An arginine, set between a phenylalanine and a proline in a surface loop, marks this site on a cupin fold metalloprotein of the WbuC family from Rhodopseudomonas. The binder is an 86-residue helical minibinder. All structures and binding effects here are computed rather than measured, and may be mistaken.

Target: MTEMFRESGSIVELGADWLSRLKAEATASPLGRCRVCVHVDDAAMVQEMILALRQDVLFRPHRHPNKTESFHLIEGALDIVVFDAGGTPLRKVELAAIGGGKSFYYRLNESLYHAILPRTPLVVFHETTTGPFSKTDADFADWAPQQPNELREFLENAMTRAATR

Starting binder: SEEELRRLMREVKEVSPKLLEAIYAWQRMNPGASDSDDTVANAVAVVAESAAESAGGDEGAAEEVRRLAREHEPLLRRLIRVMLER

The two are predicted to dock like this:
Amino acid sequence: MTEMFRESGSIVELGADWLSRLKAEATASPLGRCRVCVHVDDAAMVQEMILALRQDVLFRPHRHPNKTESFHLIEGALDIVVFDAGGTPLRKVELAAIGGGKSFYYRLNESLYHAILPRTPLVVFHETTTGPFSKTDADFADWAPQQPNELREFLENAMTRAATR
Amino acid sequence: SEEELRRLMREVKEVSPKLLEAIYAWQRMNPGASDSDDTVANAVAVVAESAAESAGGDEGAAEEVRRLAREHEPLLRRLIRVMLER
Repeated sequence: MTEMFRESGSIVELGADWLSRLKAEATASPLGRCRVCVHVDDAAMVQEMILALRQDVLFRPHRHPNKTESFHLIEGALDIVVFDAGGTPLRKVELAAIGGGKSFYYRLNESLYHAILPRTPLVVFHETTTGPFSKTDADFADWAPQQPNELREFLENAMTRAATR
Repeated sequence: SEEELRRLMREVKEVSPKLLEAIYAWQRMNPGASDSDDTVANAVAVVAESAAESAGGDEGAAEEVRRLAREHEPLLRRLIRVMLER
């Protein structure tokens, strides 16, 4: 199974073939996701990828010290919730591809805990984040449930509370 | 290696399909997690409980899954570590 591809070189162009490939790989994957990285390597100061996610994908809330990130929606819809350090929902952001009646772009300029929930069977988006990459960069939230059903319920409740601010 | 990963997946599935499924669910939820001893130990604990909960309220089946997780802890740790090293 392939979670990550790399398409790097002096000039990179991704078309409909890549969109179809990412969606097919994400659909088939036990992880429910697939990405193509378009930066040269992990040392690059800007990390860029196109990701496809299935709707059942669920991530623990996390933050990246000293890093920023942005999402550009290409297909589908995705909700984001941003938390303070103690797990209080600060903001909900609803994203959809252009034509979906919502914002298509999100950027987080601070190291805040955040989580996402895909809202369509598949979602495809471009992610940019500060490099270099290291697996020790992720700080997973201790205050969030780690059991999948409990985590999904927690995130849905957080989305409801944030949206009514 | 890919060969080692496939072998470990088969071994864990033979112990309990619920344990293997819970390992995938954990990996899915924790992208970018390190392979530190503390991370792996926490993952095994979370996986054991996730798999037990999938027994659908049958307490006898849930306890059997927990027993299998305890008996096969080194195997579970090894599979999780190999997955995280990728």

That arginine is the target's Arg60, and it meets the loop after the binder's second helix. The helix itself lies against target Pro30 and Leu31, while the third helix faces target Gln146 and Gln147. Each step makes one or more swaps in the baseline, the best binder so far.

Step 1. Is Asn30Met predicted to at least match the baseline?

Result: Yes, it surpasses it and becomes the new baseline. In the binder's loop, Asn30 hydrogen-bonds to target Arg60 and rests against it. Methionine gives up the bond, keeps the packing and also reaches target Phe140. A flexible, nonpolar side chain seems to suit the aromatic ring and the arginine's hydrocarbon stem.

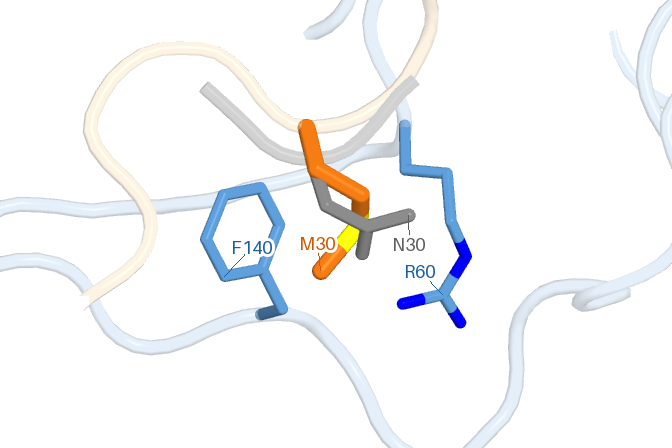
Asn30Met beside target Arg60 and Phe140, with the old side chain gray, the new one orange and target residues blue. Dashes in these pictures mark polar contacts in a single prediction; the description keeps to bonds found in a majority of the models.

Step 2. Do Gln27Met, Ala33Ser and Val46Asn bring stronger predicted binding?

Result: Yes, and all three carry forward. On the third helix, Asn46 keeps valine's contacts and adds hydrogen bonds to target Gln146 and Gln147, pairing amide with amide. Met27 and Ser33 retain their predecessors' contacts. The new bonds are a plausible cause, though no swap is tested alone.

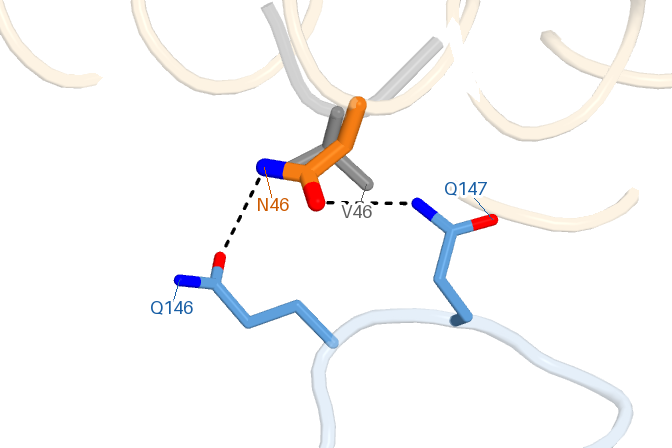
Val46Asn with target Gln146 and Gln147.

Step 3. Taken together, are Met29Val, Gly32Glu and Asp35Gln predicted to enhance affinity, reduce it or leave it alone?

Result: They enhance it in the model and join the baseline. Val29 keeps a backbone bond with target Arg60 and nonpolar contact with Pro148 and Leu151, while trading packing on Arg60 for Leu58. Glu32 forms a salt bridge with target Arg35; Gln35 only grazes the target. Both the compact valine and the charge pair may help.

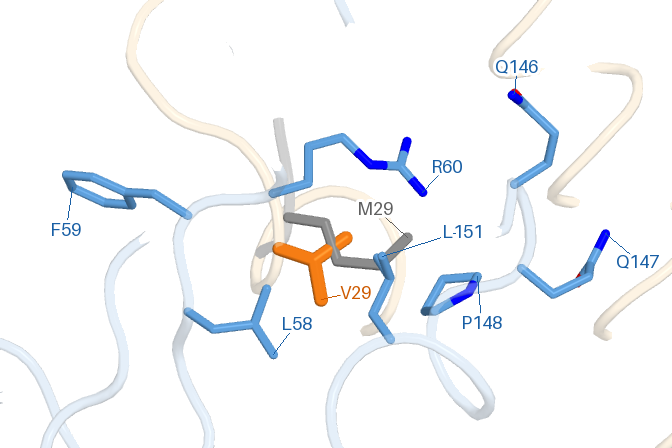
Met29Val among target Leu58, Arg60, Pro148 and Leu151.

Step 4. Is a variant with Arg6Met, Pro31Leu and Arg86Lys expected to gain or lose affinity?

Result: It is expected to lose a great deal, and no reliable complex emerges. In the baseline, Pro31 nestles against target Phe59, His62 and Phe140, Arg86 pairs with target Glu3, and Arg6 hardly reaches the target. Losing proline's rigid ring may unsettle the loop, but blame cannot be assigned.

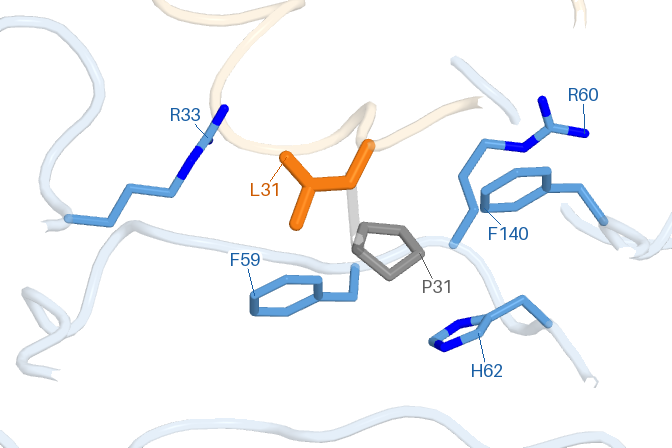
Pro31Leu near target Phe59, His62 and Phe140.

Step 5. How would Glu2Ser, Pro31Arg and Glu49Met change predicted engagement with the target?

Result: They weaken it sharply. Of proline's three partners, Arg31 keeps only target Phe140, and Val29 loses its backbone bond with target Arg60. Ser2 gives up a marginal contact, while Met49 settles against target Gln147. Suspicion again falls on replacing the proline.

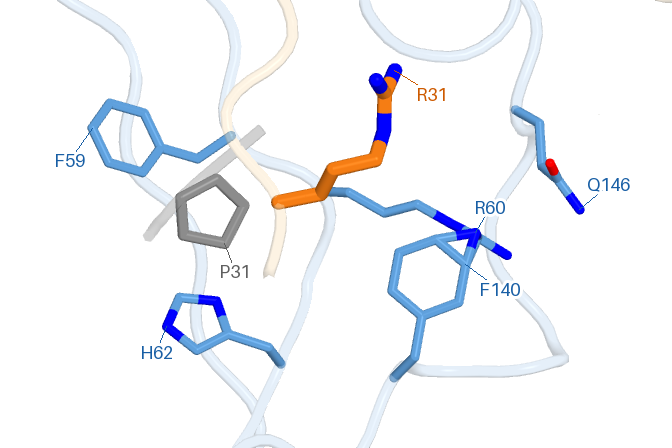
Pro31Arg with target Phe59, Arg60, His62 and Phe140.

Step 6. Do Met30Ile, Ser36Asn and Asn46Gln tend to improve or spoil modelled binding?

Result: They tend to spoil it. Ile30 leaves target Phe140 for Arg33, Val57 and Phe59, and the loop's backbone bonds rearrange. Asn36 loses serine's hydrogen bond to target Asp137, and the longer Gln46 loses the side-chain bond to target Gln147. These losses may outweigh the new packing.

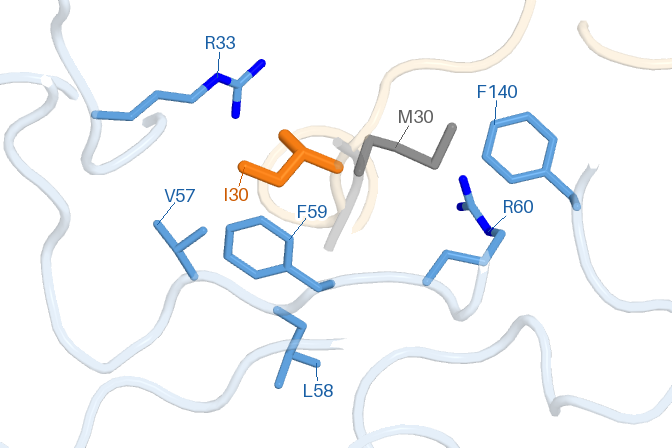
Met30Ile with target Arg33, Val57, Phe59, Arg60 and Phe140.

Step 7. With Arg6Met, Met27Gln and Ser33Asn, does the binder's predicted affinity reach the baseline's?

Result: No, it falls far short, with no dependable placement on the target. Baseline Met27 touches target Leu31, and Ser33 touches target Phe140. Asparagine might crowd that ring, but glutamine served at position 27 earlier and Arg6 is peripheral, so the contacts leave the cause unclear.

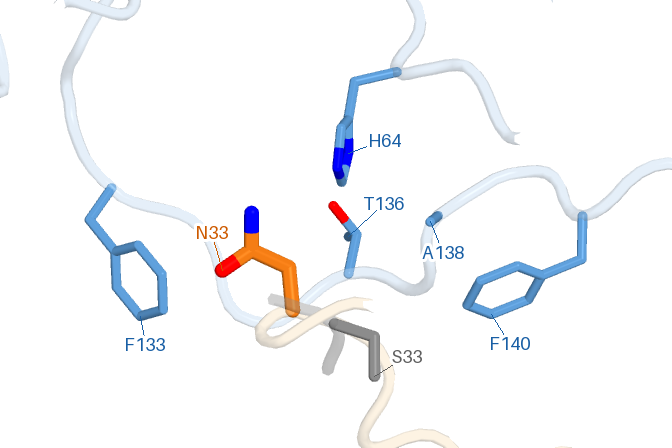
Ser33Asn, laid onto the earlier design's pose, near target Ala138 and Phe140.

Step 8. Do Tyr24Leu and Ser50Ile produce stronger computed binding?

Result: No, it becomes much weaker. On the second helix, Tyr24 covers target Pro30 and Leu31, whereas the smaller leucine reaches only Pro30. Ser50 merely brushes target Gln147, and Ile50 packs against target Pro148. This step cannot separate their effects.

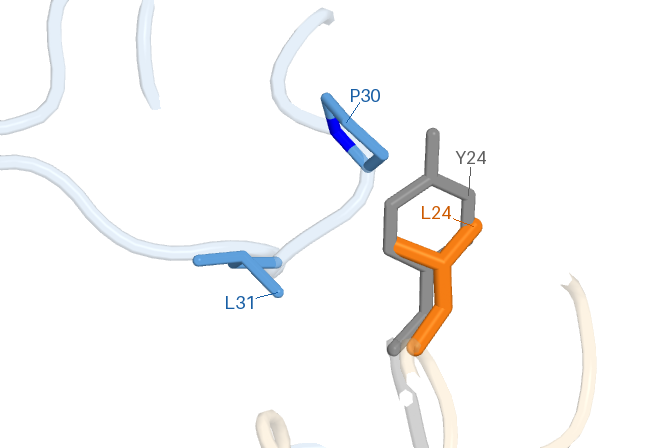
Tyr24Leu beside target Pro30 and Leu31.

Step 9. Is the combination of Tyr24Lys, Val29Gly and Ser36Asp predicted to be affinity-enhancing, affinity-reducing or neutral?

Result: Strongly affinity-reducing in the model, which finds no convincing pose. Lysine replaces a ring lying on nonpolar target residues, glycine removes the side chain contacting target Leu58, Pro148 and Leu151, and aspartate puts negative charge where serine bonded to target Asp137. Any of these could hurt.

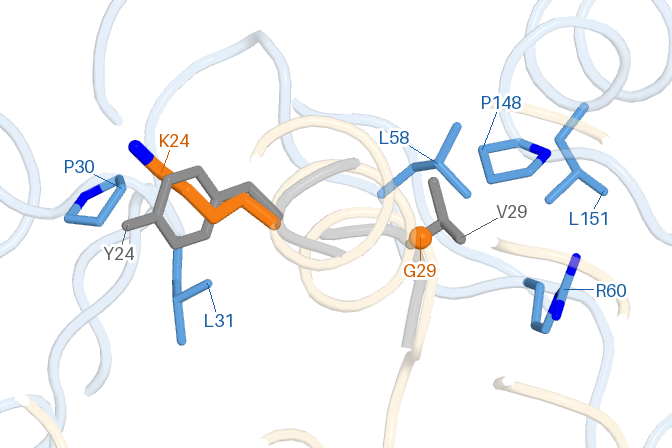
Val29Gly and Tyr24Lys, laid onto the earlier design's pose, with target Pro30, Leu31, Leu58, Pro148 and Leu151.

Step 10. Are Thr39Ala and Ser50Ile predicted to raise or lower affinity?

Result: They are predicted to raise it, and both enter the baseline. Ala39 gives up threonine's hydrogen bond to target Asp137, while Ile50 again lies against target Pro148, a natural nonpolar pairing that may explain the gain. This points to Tyr24Leu as the trouble in step 8, perhaps because an aromatic ring fits target Pro30 better.

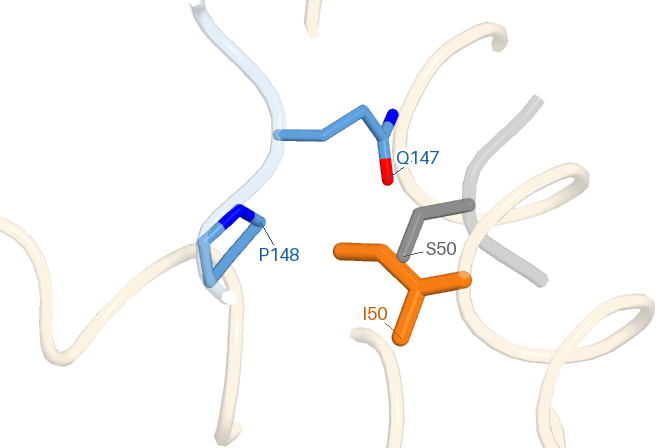
Ser50Ile with target Gln147 and Pro148.

Step 11. What do Tyr24Trp, Asn46Thr and Arg86Val do to modelled engagement?

Result: They weaken it greatly, leaving no trustworthy complex. Tryptophan may be too bulky where tyrosine meets target Pro30, threonine may not reach target Gln147 as asparagine does, and valine cannot reproduce Arg86's side-chain bond to the backbone of target Met1.

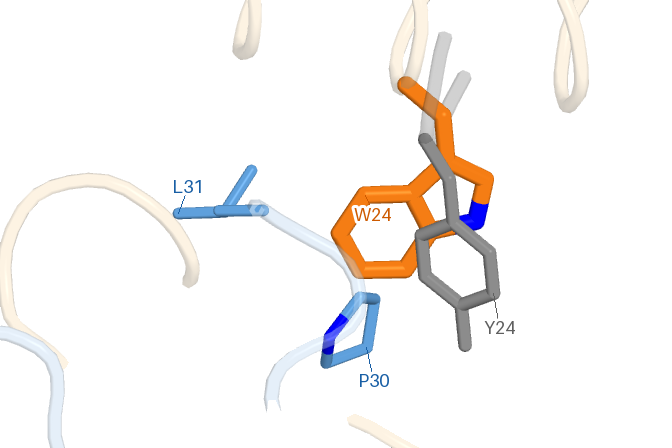
Tyr24Trp near target Pro30 and Leu31.

Step 12. Are Leu5Val and Met27Ala expected to improve binding or spoil it?

Result: They are expected to spoil it badly, and the binder's position becomes uncertain. Leu5 only skims target Met1, and Met27 bonds to target Arg33 through backbone, which alanine also has. The contacts do not explain this; smaller side chains might loosen the binder's own packing.

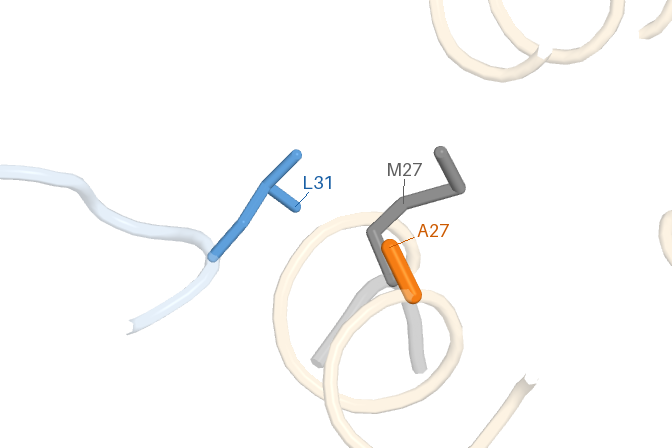
Met27Ala beside target Leu31.

Step 13. Does Pro31Ser meet the bar set by the baseline's predicted affinity?

Result: No, it falls short. Proline packs against target His62 and Phe140; serine touches Arg60 instead, and neighbouring Glu32 loses its salt bridge, by now with target Arg33. This lone swap shows that proline matters, probably for both ring packing and loop shape, consistent with steps 4 and 5.

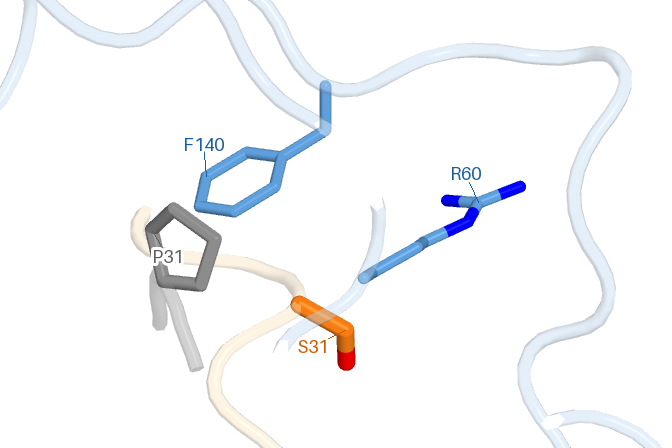
Pro31Ser with target Arg60 and Phe140, the old binder laid onto the new pose.

Step 14. Do Met27Tyr and Arg28Asp strengthen predicted binding?

Result: No, it drops steeply, and no credible pose remains. Arg28, late in the second helix, bonds to the backbone of target Pro30, packs against Leu31 and forms a salt bridge with Asp56. Aspartate is shorter and could repel Asp56, though tyrosine's bulk may also interfere.

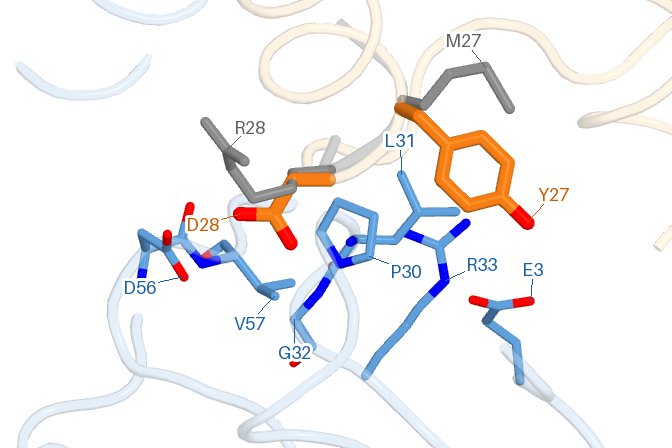
Arg28Asp and Met27Tyr, laid onto the earlier design's pose, near target Pro30, Leu31, Arg33 and Asp56.

Step 15. How should Arg28Asp, Ser34Asn and Ala55Ser be classed for predicted affinity: enhancing, reducing or neutral?

Result: Heavily reducing, again without a reliable modelled complex. Neither Ser34 nor Ala55 has a lasting target contact, making Arg28Asp the likeliest cause. Removing the like-charge pairing with target Arg54 apparently does not compensate.

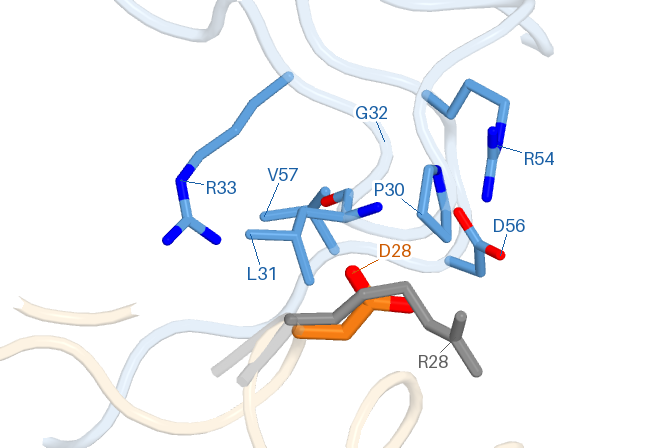
Arg28Asp, laid onto the earlier design's pose, with target Pro30, Leu31, Arg54 and Asp56.

Step 16. Would Arg28Phe, Glu32Tyr and Asn42Ala be expected to gain or lose affinity?

Result: A large loss is expected, and the model cannot place the binder with confidence. The swaps remove side chains that form salt bridges with target Asp56 and Arg33 and a hydrogen bond with target Gln146. Aromatic bulk seems a poor substitute for those charges, although the three effects are entangled.

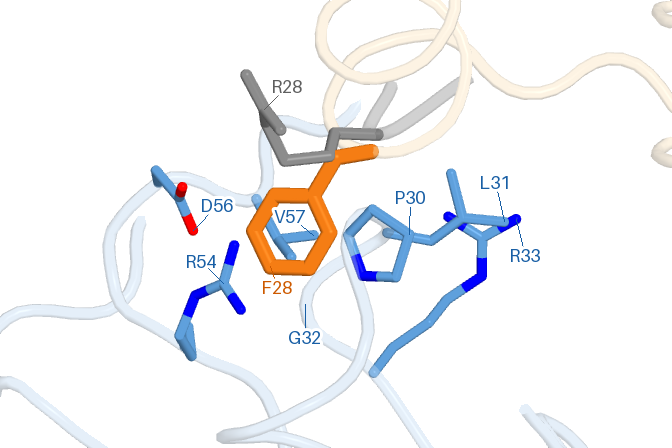
Arg28Phe, laid onto the earlier design's pose, near target Pro30, Leu31, Arg54 and Asp56.

The best design comes from step 10 and carries the swaps of steps 1, 2, 3 and 10. It is predicted to bind far better than the starting binder, with a confidently modelled interface.

Final binder: SEEELRRLMREVKEVSPKLLEAIYAWMRVMPESSQSDDAVANAVANVAEIAAESAGGDEGAAEEVRRLAREHEPLLRRLIRVMLER

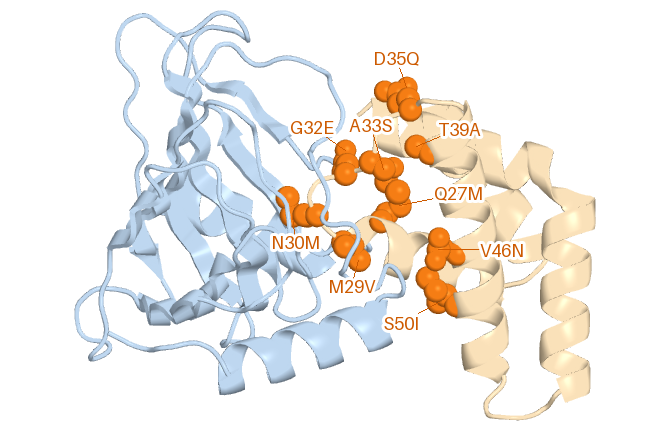
The final complex, with the target pale blue, the binder pale orange and side chains that differ from the start as orange spheres.

The predictions favor a binder loop fitted closely along target residues 57 to 62: compact, nonpolar Val29, flexible Met30 with its backbone bonded to target Leu58 and Arg60, and rigid Pro31 against target His62 and Phe140. Around it, they favor tyrosine at 24 on target Pro30, methionine at 27, and complementary charges, with Arg28 facing target Asp56 and Glu32 facing target Arg33. The third helix does best with short amides at 42 and 46 for target Gln146 and Gln147, and a nonpolar side chain at 50 for target Pro148.

The predictions argue against replacing Pro31, Arg28 or Tyr24, putting acidic groups near the target's aspartates, and stripping the side chain from position 29. Only the preferences for Met30 and Pro31 rest on single swaps; the others are inferred from swaps made together.